Researcher: Which surface of the target does this nanobody cover?

Modeller: A largely helical face of a DUF4286 family protein from Sphingobacterium, where leucines lie among polar and charged side chains. Nothing here is measured; structures and binding effects alike are model predictions.

Researcher: The target sequence is: MYLYNISIIVDDENHQQLINWVKTTWLSKVENEVNFLKMLDTPHEGWTYCVQIITDNKQAIHSFQKDHVSLLQEHIALNYLEKAFIFDSIMEYIVGSSESN

The starting nanobody, numbered sequentially along its chain, is: EVQLVESGGGLVKPGGSLRLSCAASGFTFSSALMAWFRQAPGKEREFVSAIRPDGSLKYVDSVKGRFTISRDNAKNSLYLQMNSLRAEDTAVYYCAALRFDDDIGRWQLYWGQGTLVTVSS

Predicted complex (target, then binder):
Amino acid sequence: MYLYNISIIVDDENHQQLINWVKTTWLSKVENEVNFLKMLDTPHEGWTYCVQIITDNKQAIHSFQKDHVSLLQEHIALNYLEKAFIFDSIMEYIVGSSESN
Amino acid sequence: EVQLVESGGGLVKPGGSLRLSCAASGFTFSSALMAWFRQAPGKEREFVSAIRPDGSLKYVDSVKGRFTISRDNAKNSLYLQMNSLRAEDTAVYYCAALRFDDDIGRWQLYWGQGTLVTVSS
Repeated sequence: MYLYNISIIVDDENHQQLINWVKTTWLSKVENEVNFLKMLDTPHEGWTYCVQIITDNKQAIHSFQKDHVSLLQEHIALNYLEKAFIFDSIMEYIVGSSESN
Repeated sequence: EVQLVESGGGLVKPGGSLRLSCAASGFTFSSALMAWFRQAPGKEREFVSAIRPDGSLKYVDSVKGRFTISRDNAKNSLYLQMNSLRAEDTAVYYCAALRFDDDIGRWQLYWGQGTLVTVSS
């Protein structure tokens, strides 16, 4: 089981505008079930939000990167130059971490 | 090594025309989103125009109808035809490349050094 996380980092002046577009335009086109989160108590300036996908199929993560993350990256690059960026991670669940509950 | 080298900037009078070029190397040009940005003195760098691998285009509103972006994949070159130039178009113009790396699933962003366009009467 994999968790794919995208961190969206954006400055104070632009975070509401960018996150509104993410919710209303970008996520509306995403067929995958996603978690959308705000990171609290960060050690850096600005705002960090996360979009997460949990799947057993690593190939589905690569398809999501091509089909959807590409559009998110384009939108940020064209409209939020030096004001926002993304960082992503593909993680694997350690055996028994969810089963012990 | 990815390189983007702009050329074609210069001094032009209002109403004039100028054609910018960007020579690209070190990546698969045909798979990249190519863009022009500009930075006027004392201002932040702003988006001007983009062309996607599929040929679809984007322009900032202030240049629509006056500027035309194009690409020549055989020559690894990006162009910006600028017509009906105005004093407000004075800026350093930057070529930019955004490409997706299929092996690691991540975008990579690259910049040229810029070329100066001055529109003055």

How do they meet?

Modeller: The binder's framework residues Phe37, Arg45, Phe47 and Trp111, with CDR2's Ala50, cover target Leu78 and Leu81. Binder Leu33, Arg52 and Leu98 surround target Glu74, binder Glu44 pairs with target Lys83, and binder Trp107 rests against target Ser70 and Gln73.

Researcher: True or false: L33R+D102L would boost affinity.

Modeller: False; predicted affinity falls sharply. CDR1's Leu33 contacts target Glu74, while CDR3's Asp102 has no steady partner. The mutant cannot be placed reliably, so contacts cannot show which substitution is responsible.

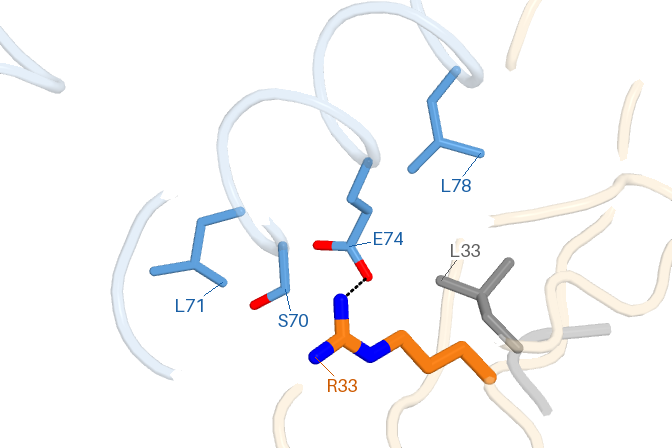
L33R near target Ser70, Leu71, Glu74 and Leu78, with the old side chain gray, the new one orange and target residues blue. Each close-up shows one of several predicted models, with close polar atoms joined by dashes; the text follows the consensus of the predictions, so the two can differ.

Researcher: If F29V+P53R were made, would binding suffer?

Modeller: No, predicted binding improves greatly, and this becomes the running best. CDR1's position 29 has no lasting target contact either way. In CDR2, Arg53 grazes target Lys66 and Ser70, where proline had no partner. Binder Trp107 gains contact with target Val69 and a hydrogen bond to target Gln65's backbone. The benefit may be indirect, and neither substitution can take sole credit.

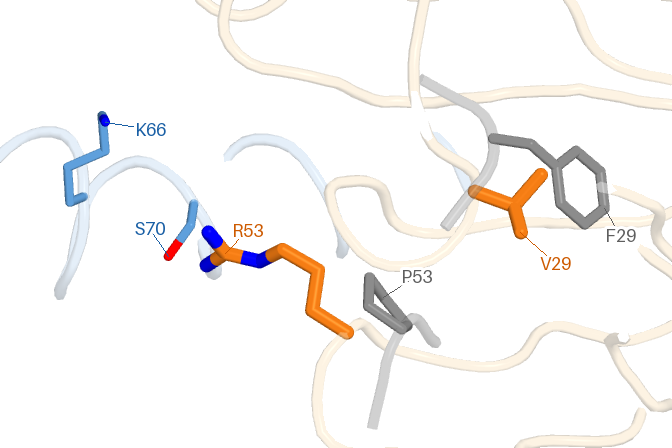
F29V+P53R, with target Lys66 and Ser70.

Researcher: Does that running best bind better with L98D?

Modeller: No, it is predicted to be much worse. CDR3's Leu98 lies against target Gln73 and Glu74, which aspartate hardly reaches, and binder Arg106 loses its hydrogen bond to target Asp88's backbone. Lost packing and repulsion from the glutamate are plausible causes.

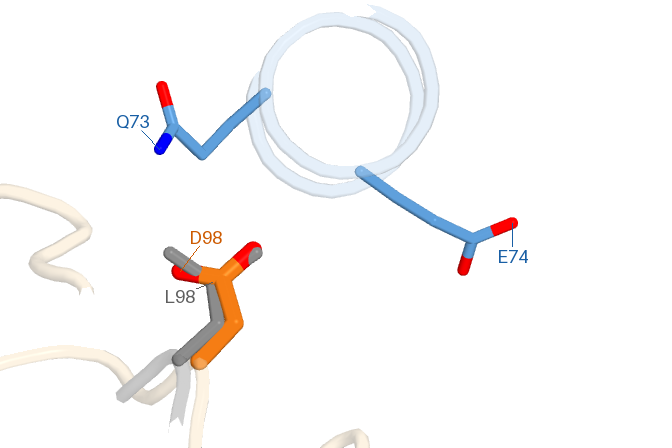
L98D, with target Gln73 and Glu74.

Researcher: Will F100D+W107Y let the binder engage more strongly?

Modeller: No, less strongly in the model. In CDR3, Phe100 contacts target Gln65 and Lys66, but aspartate holds neither. Binder Tyr107 keeps target Val69 and Gln73 and adds Ile86, yet lacks tryptophan's hydrogen bond. Either substitution could be costly.

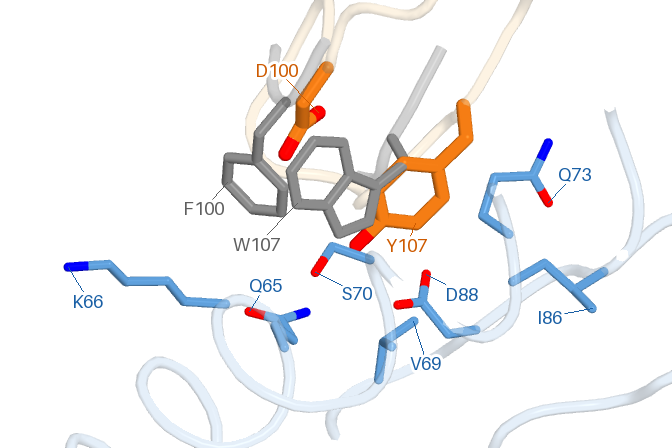
F100D+W107Y, with target Gln65, Lys66, Val69, Gln73 and Ile86.

Researcher: Is R53K+G105K worth pursuing for binding?

Modeller: No, it is expected to bind worse. Binder Lys53 loses arginine's light contacts. CDR3's Gly105 hydrogen-bonds through its backbone to target Gln65, which its replacement only brushes, and binder Phe100 also loses that glutamine.

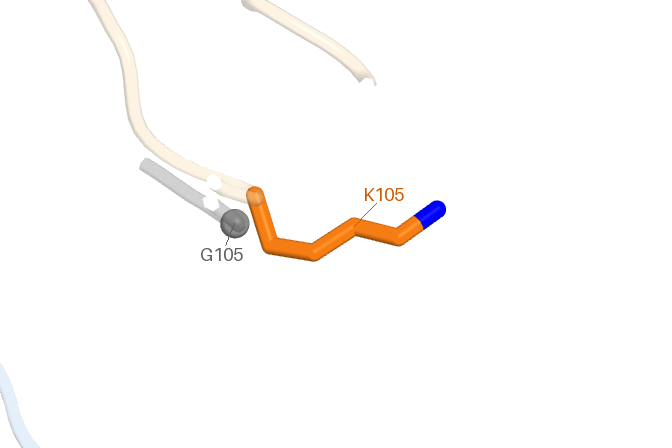
G105K, with no target residue close enough to draw.

Researcher: Judge the D102N+G105A mutant: does binding drop?

Modeller: Yes, predicted binding drops. Binder position 102 gives up a faint contact with target Lys66, and binder positions 105 and 107 lose their hydrogen bonds to target Gln65. Even these modest substitutions seem to unsettle CDR3 when combined.

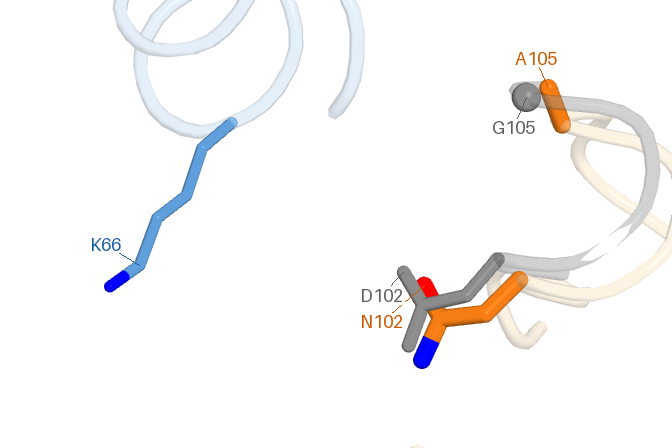
D102N+G105A, with target Lys66.

Researcher: True or false: R53K+R99Y would raise affinity.

Modeller: False; computed affinity goes down. Binder Lys53 again lacks a partner, and CDR3's position 99 has none before or after. Nearby Phe100, Gly105 and Arg106 each lose a target contact, suggesting an indirect effect on that loop.

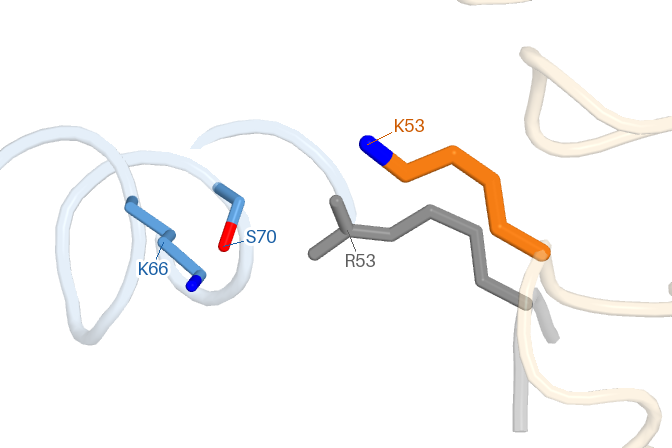
R53K, with target Lys66 and Ser70.

Researcher: Would binding suffer with R52K?

Modeller: Yes, it is predicted to suffer. CDR2's Arg52 forms a salt bridge with target Glu74, whereas lysine only skims target Glu74 and Leu78. CDR3 contacts with target Gln65 also disappear. Positive charge alone apparently cannot replace arginine's reach and shape.

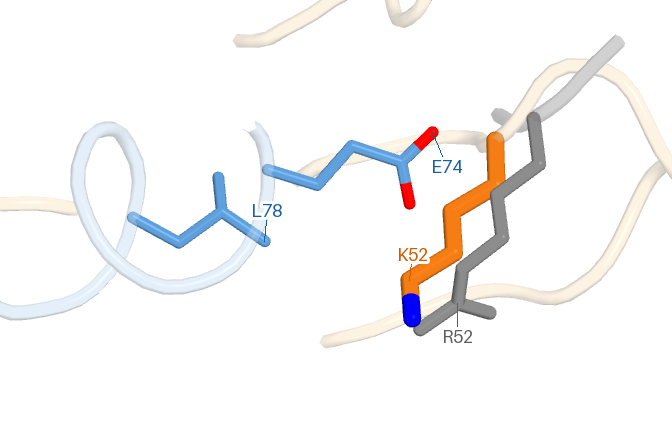
R52K, with target Glu74 and Leu78.

Researcher: Does the nanobody bind better with L33Y?

Modeller: No, modelled binding is far worse. Binder Leu33 sits against target Glu74, but the tyrosine mutant has no dependable placement. Since the arginine-containing mutant fares similarly, this position may have little room for larger, more polar side chains.

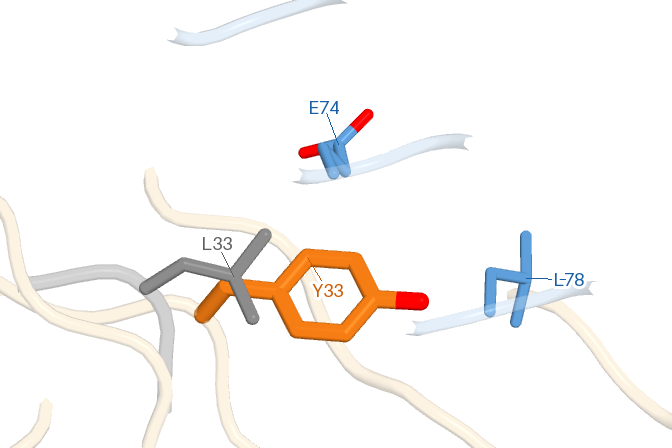
L33Y, with target Glu74 and Leu78.

Researcher: Will G105D strengthen engagement with the target?

Modeller: No, it is predicted to weaken. The binder's backbone hydrogen bond from this position to target Gln65 goes, as do binder Arg106's hydrogen bond and salt bridge with target Asp88. The loop may need glycine's backbone freedom, which also fits the lysine and alanine mutants.

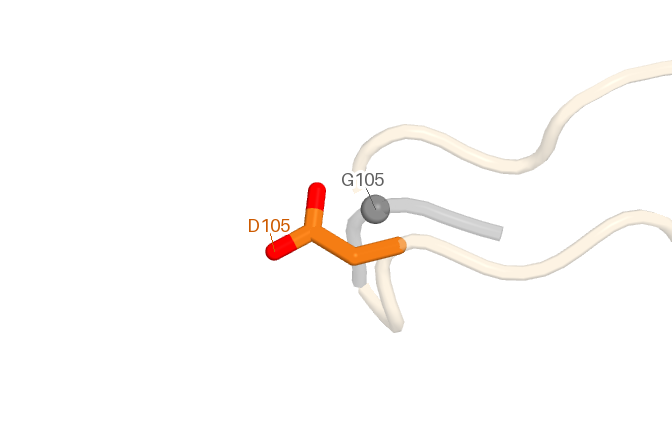
G105D, with no target residue near enough to show.

Researcher: Is the L98H mutant worth pursuing?

Modeller: No, its predicted binding is much worse. Histidine keeps target Gln73 but trades Glu74 for Ala77, while binder Phe100 and Gly105 lose their hold on target Gln65. As with aspartate, a polar replacement seems a poor match for leucine's packing.

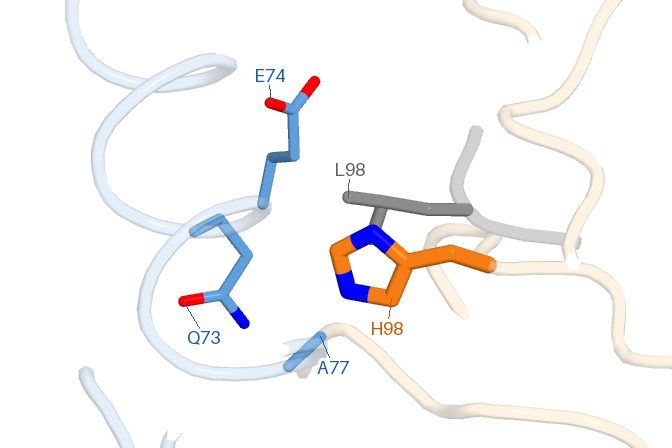
L98H, with target Gln73, Glu74 and Ala77.

Researcher: Judge A50S+F100Y: does binding drop?

Modeller: Yes, it drops in the model. Binder Ala50 nestles against target Leu78, which the more polar serine only grazes. Binder Tyr100 loses phenylalanine's contacts with target Gln65 and Lys66. Either added hydroxyl could disturb the fit.

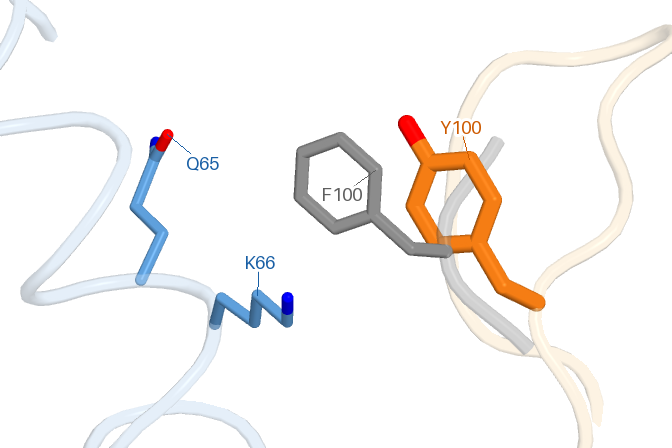
F100Y, with target Gln65 and Lys66.

Researcher: True or false: W107T would boost affinity.

Modeller: True, predicted affinity goes up, and W107T joins the running best. Tryptophan spreads across target Gln65, Lys66, Val69, Ser70 and Gln73. Threonine concentrates on Gln73, hydrogen-bonding through both backbone and side chain. Binder Lys58 and Asp102 gain hydrogen bonds to target Asn79 and His62 respectively, although binder Arg52 loses its salt bridge. The smaller residue may let the interface settle differently.

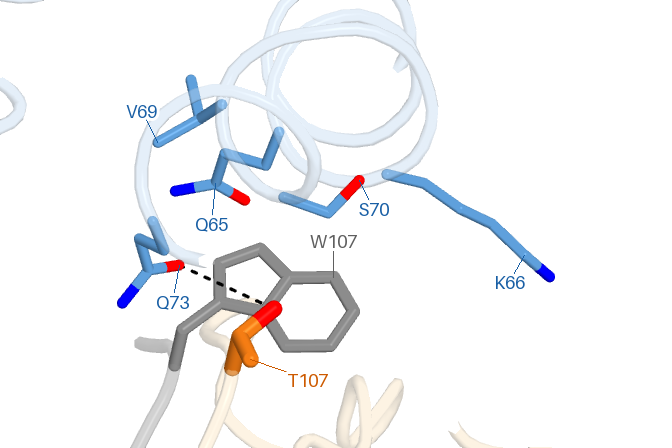
W107T, with target Gln65, Lys66, Val69, Ser70 and Gln73.

Researcher: If D102R+T107N were made on that running best, would binding suffer?

Modeller: Yes, predicted binding suffers badly. Binder Arg102 loses aspartate's hydrogen bond to target His62 and salt bridge with target Lys66. Binder Asn107 still bonds to target Gln73, but no longer through its backbone. Charge reversal near the lysine plausibly hurts, though its share is not isolated.

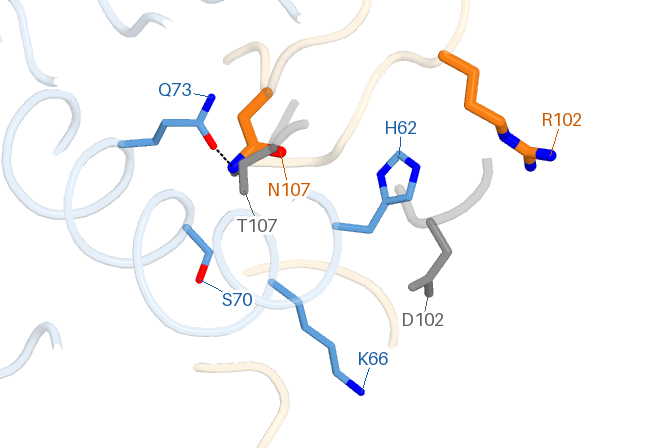
D102R+T107N, with target His62, Lys66, Ser70 and Gln73.

Researcher: Is binding better with F100L+G105H?

Modeller: No, it is computed to be far worse. Binder Phe100 spans target His62, Gln65 and Lys66; leucine retains only the lysine. Binder His105 meets target His62 but lacks glycine's hydrogen bond, and binder Asp102 loses its hydrogen bond and salt bridge.

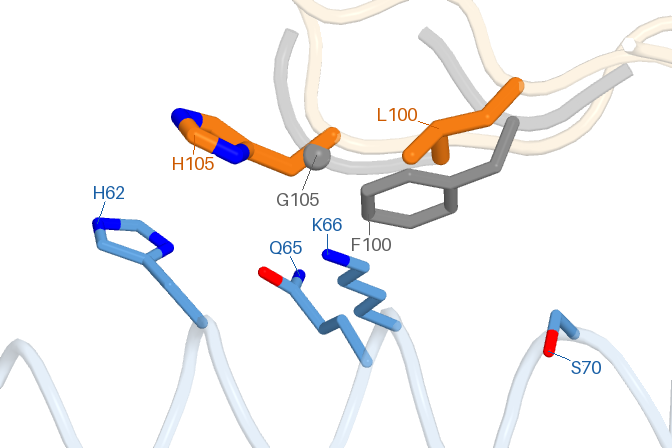
F100L+G105H, with target His62, Gln65, Lys66 and Ser70.

Researcher: Will F100Y alone let the binder engage more strongly?

Modeller: No, less strongly by prediction. Tyrosine keeps target Gln65 and Lys66 but loses His62, whose hydrogen bond with binder Asp102 also disappears. The hydroxyl seems to disrupt this corner of the interface.

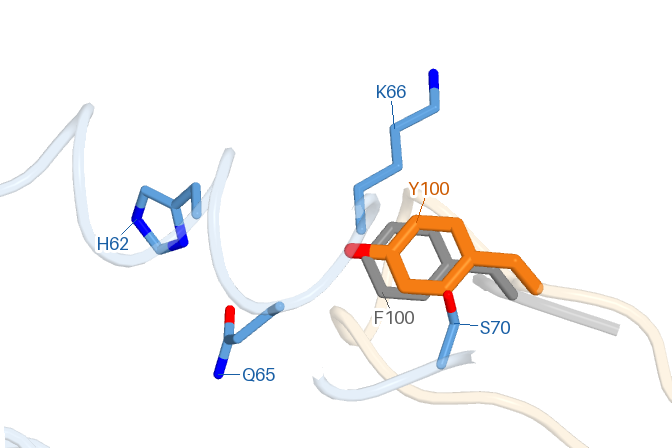
F100Y, with target His62, Gln65, Lys66 and Ser70.

Researcher: Which design is best overall?

Modeller: F29V+P53R+W107T, which has a confidently modelled interface and is predicted to bind far better than the start. Its sequence is: EVQLVESGGGLVKPGGSLRLSCAASGFTVSSALMAWFRQAPGKEREFVSAIRRDGSLKYVDSVKGRFTISRDNAKNSLYLQMNSLRAEDTAVYYCAALRFDDDIGRTQLYWGQGTLVTVSS

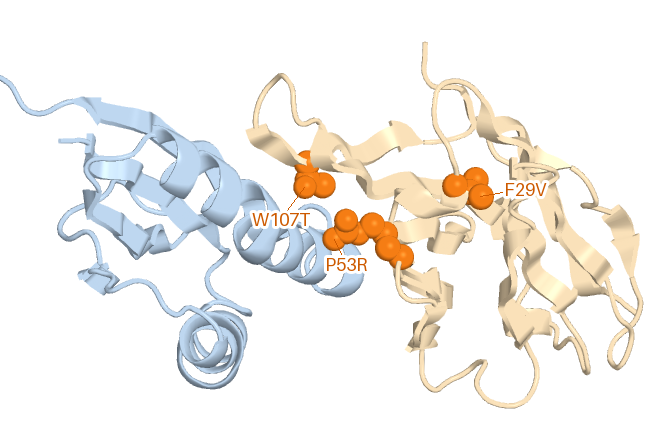
The final complex, target pale blue and binder pale orange, with the F29V+P53R+W107T side chains as orange spheres.

Researcher: What does this target want from a binder?

Modeller: The predictions favor nonpolar cover for target Leu78 and Leu81, here from the binder's framework and Ala50, with binder Leu33 and Leu98 against target Glu74. In CDR3, they favor Phe100's plain aromatic ring and Asp102's negative charge beside target His62 and Lys66, Gly105 for a backbone bond to target Gln65, and small, polar Thr107 at target Gln73. Binder Glu44 and Arg106 supply salt bridges to target Lys83 and Asp88, though neither is varied. Binder Val29 and Arg53 are supported as a pair.

They disfavor bulky polar residues at binder position 33, polar replacements at 98, lysine at 52, and the tested substitutes for Phe100 and Gly105. Above all, they favor side chains that preserve CDR3's contacts as a group, even when one residue covers less of the target.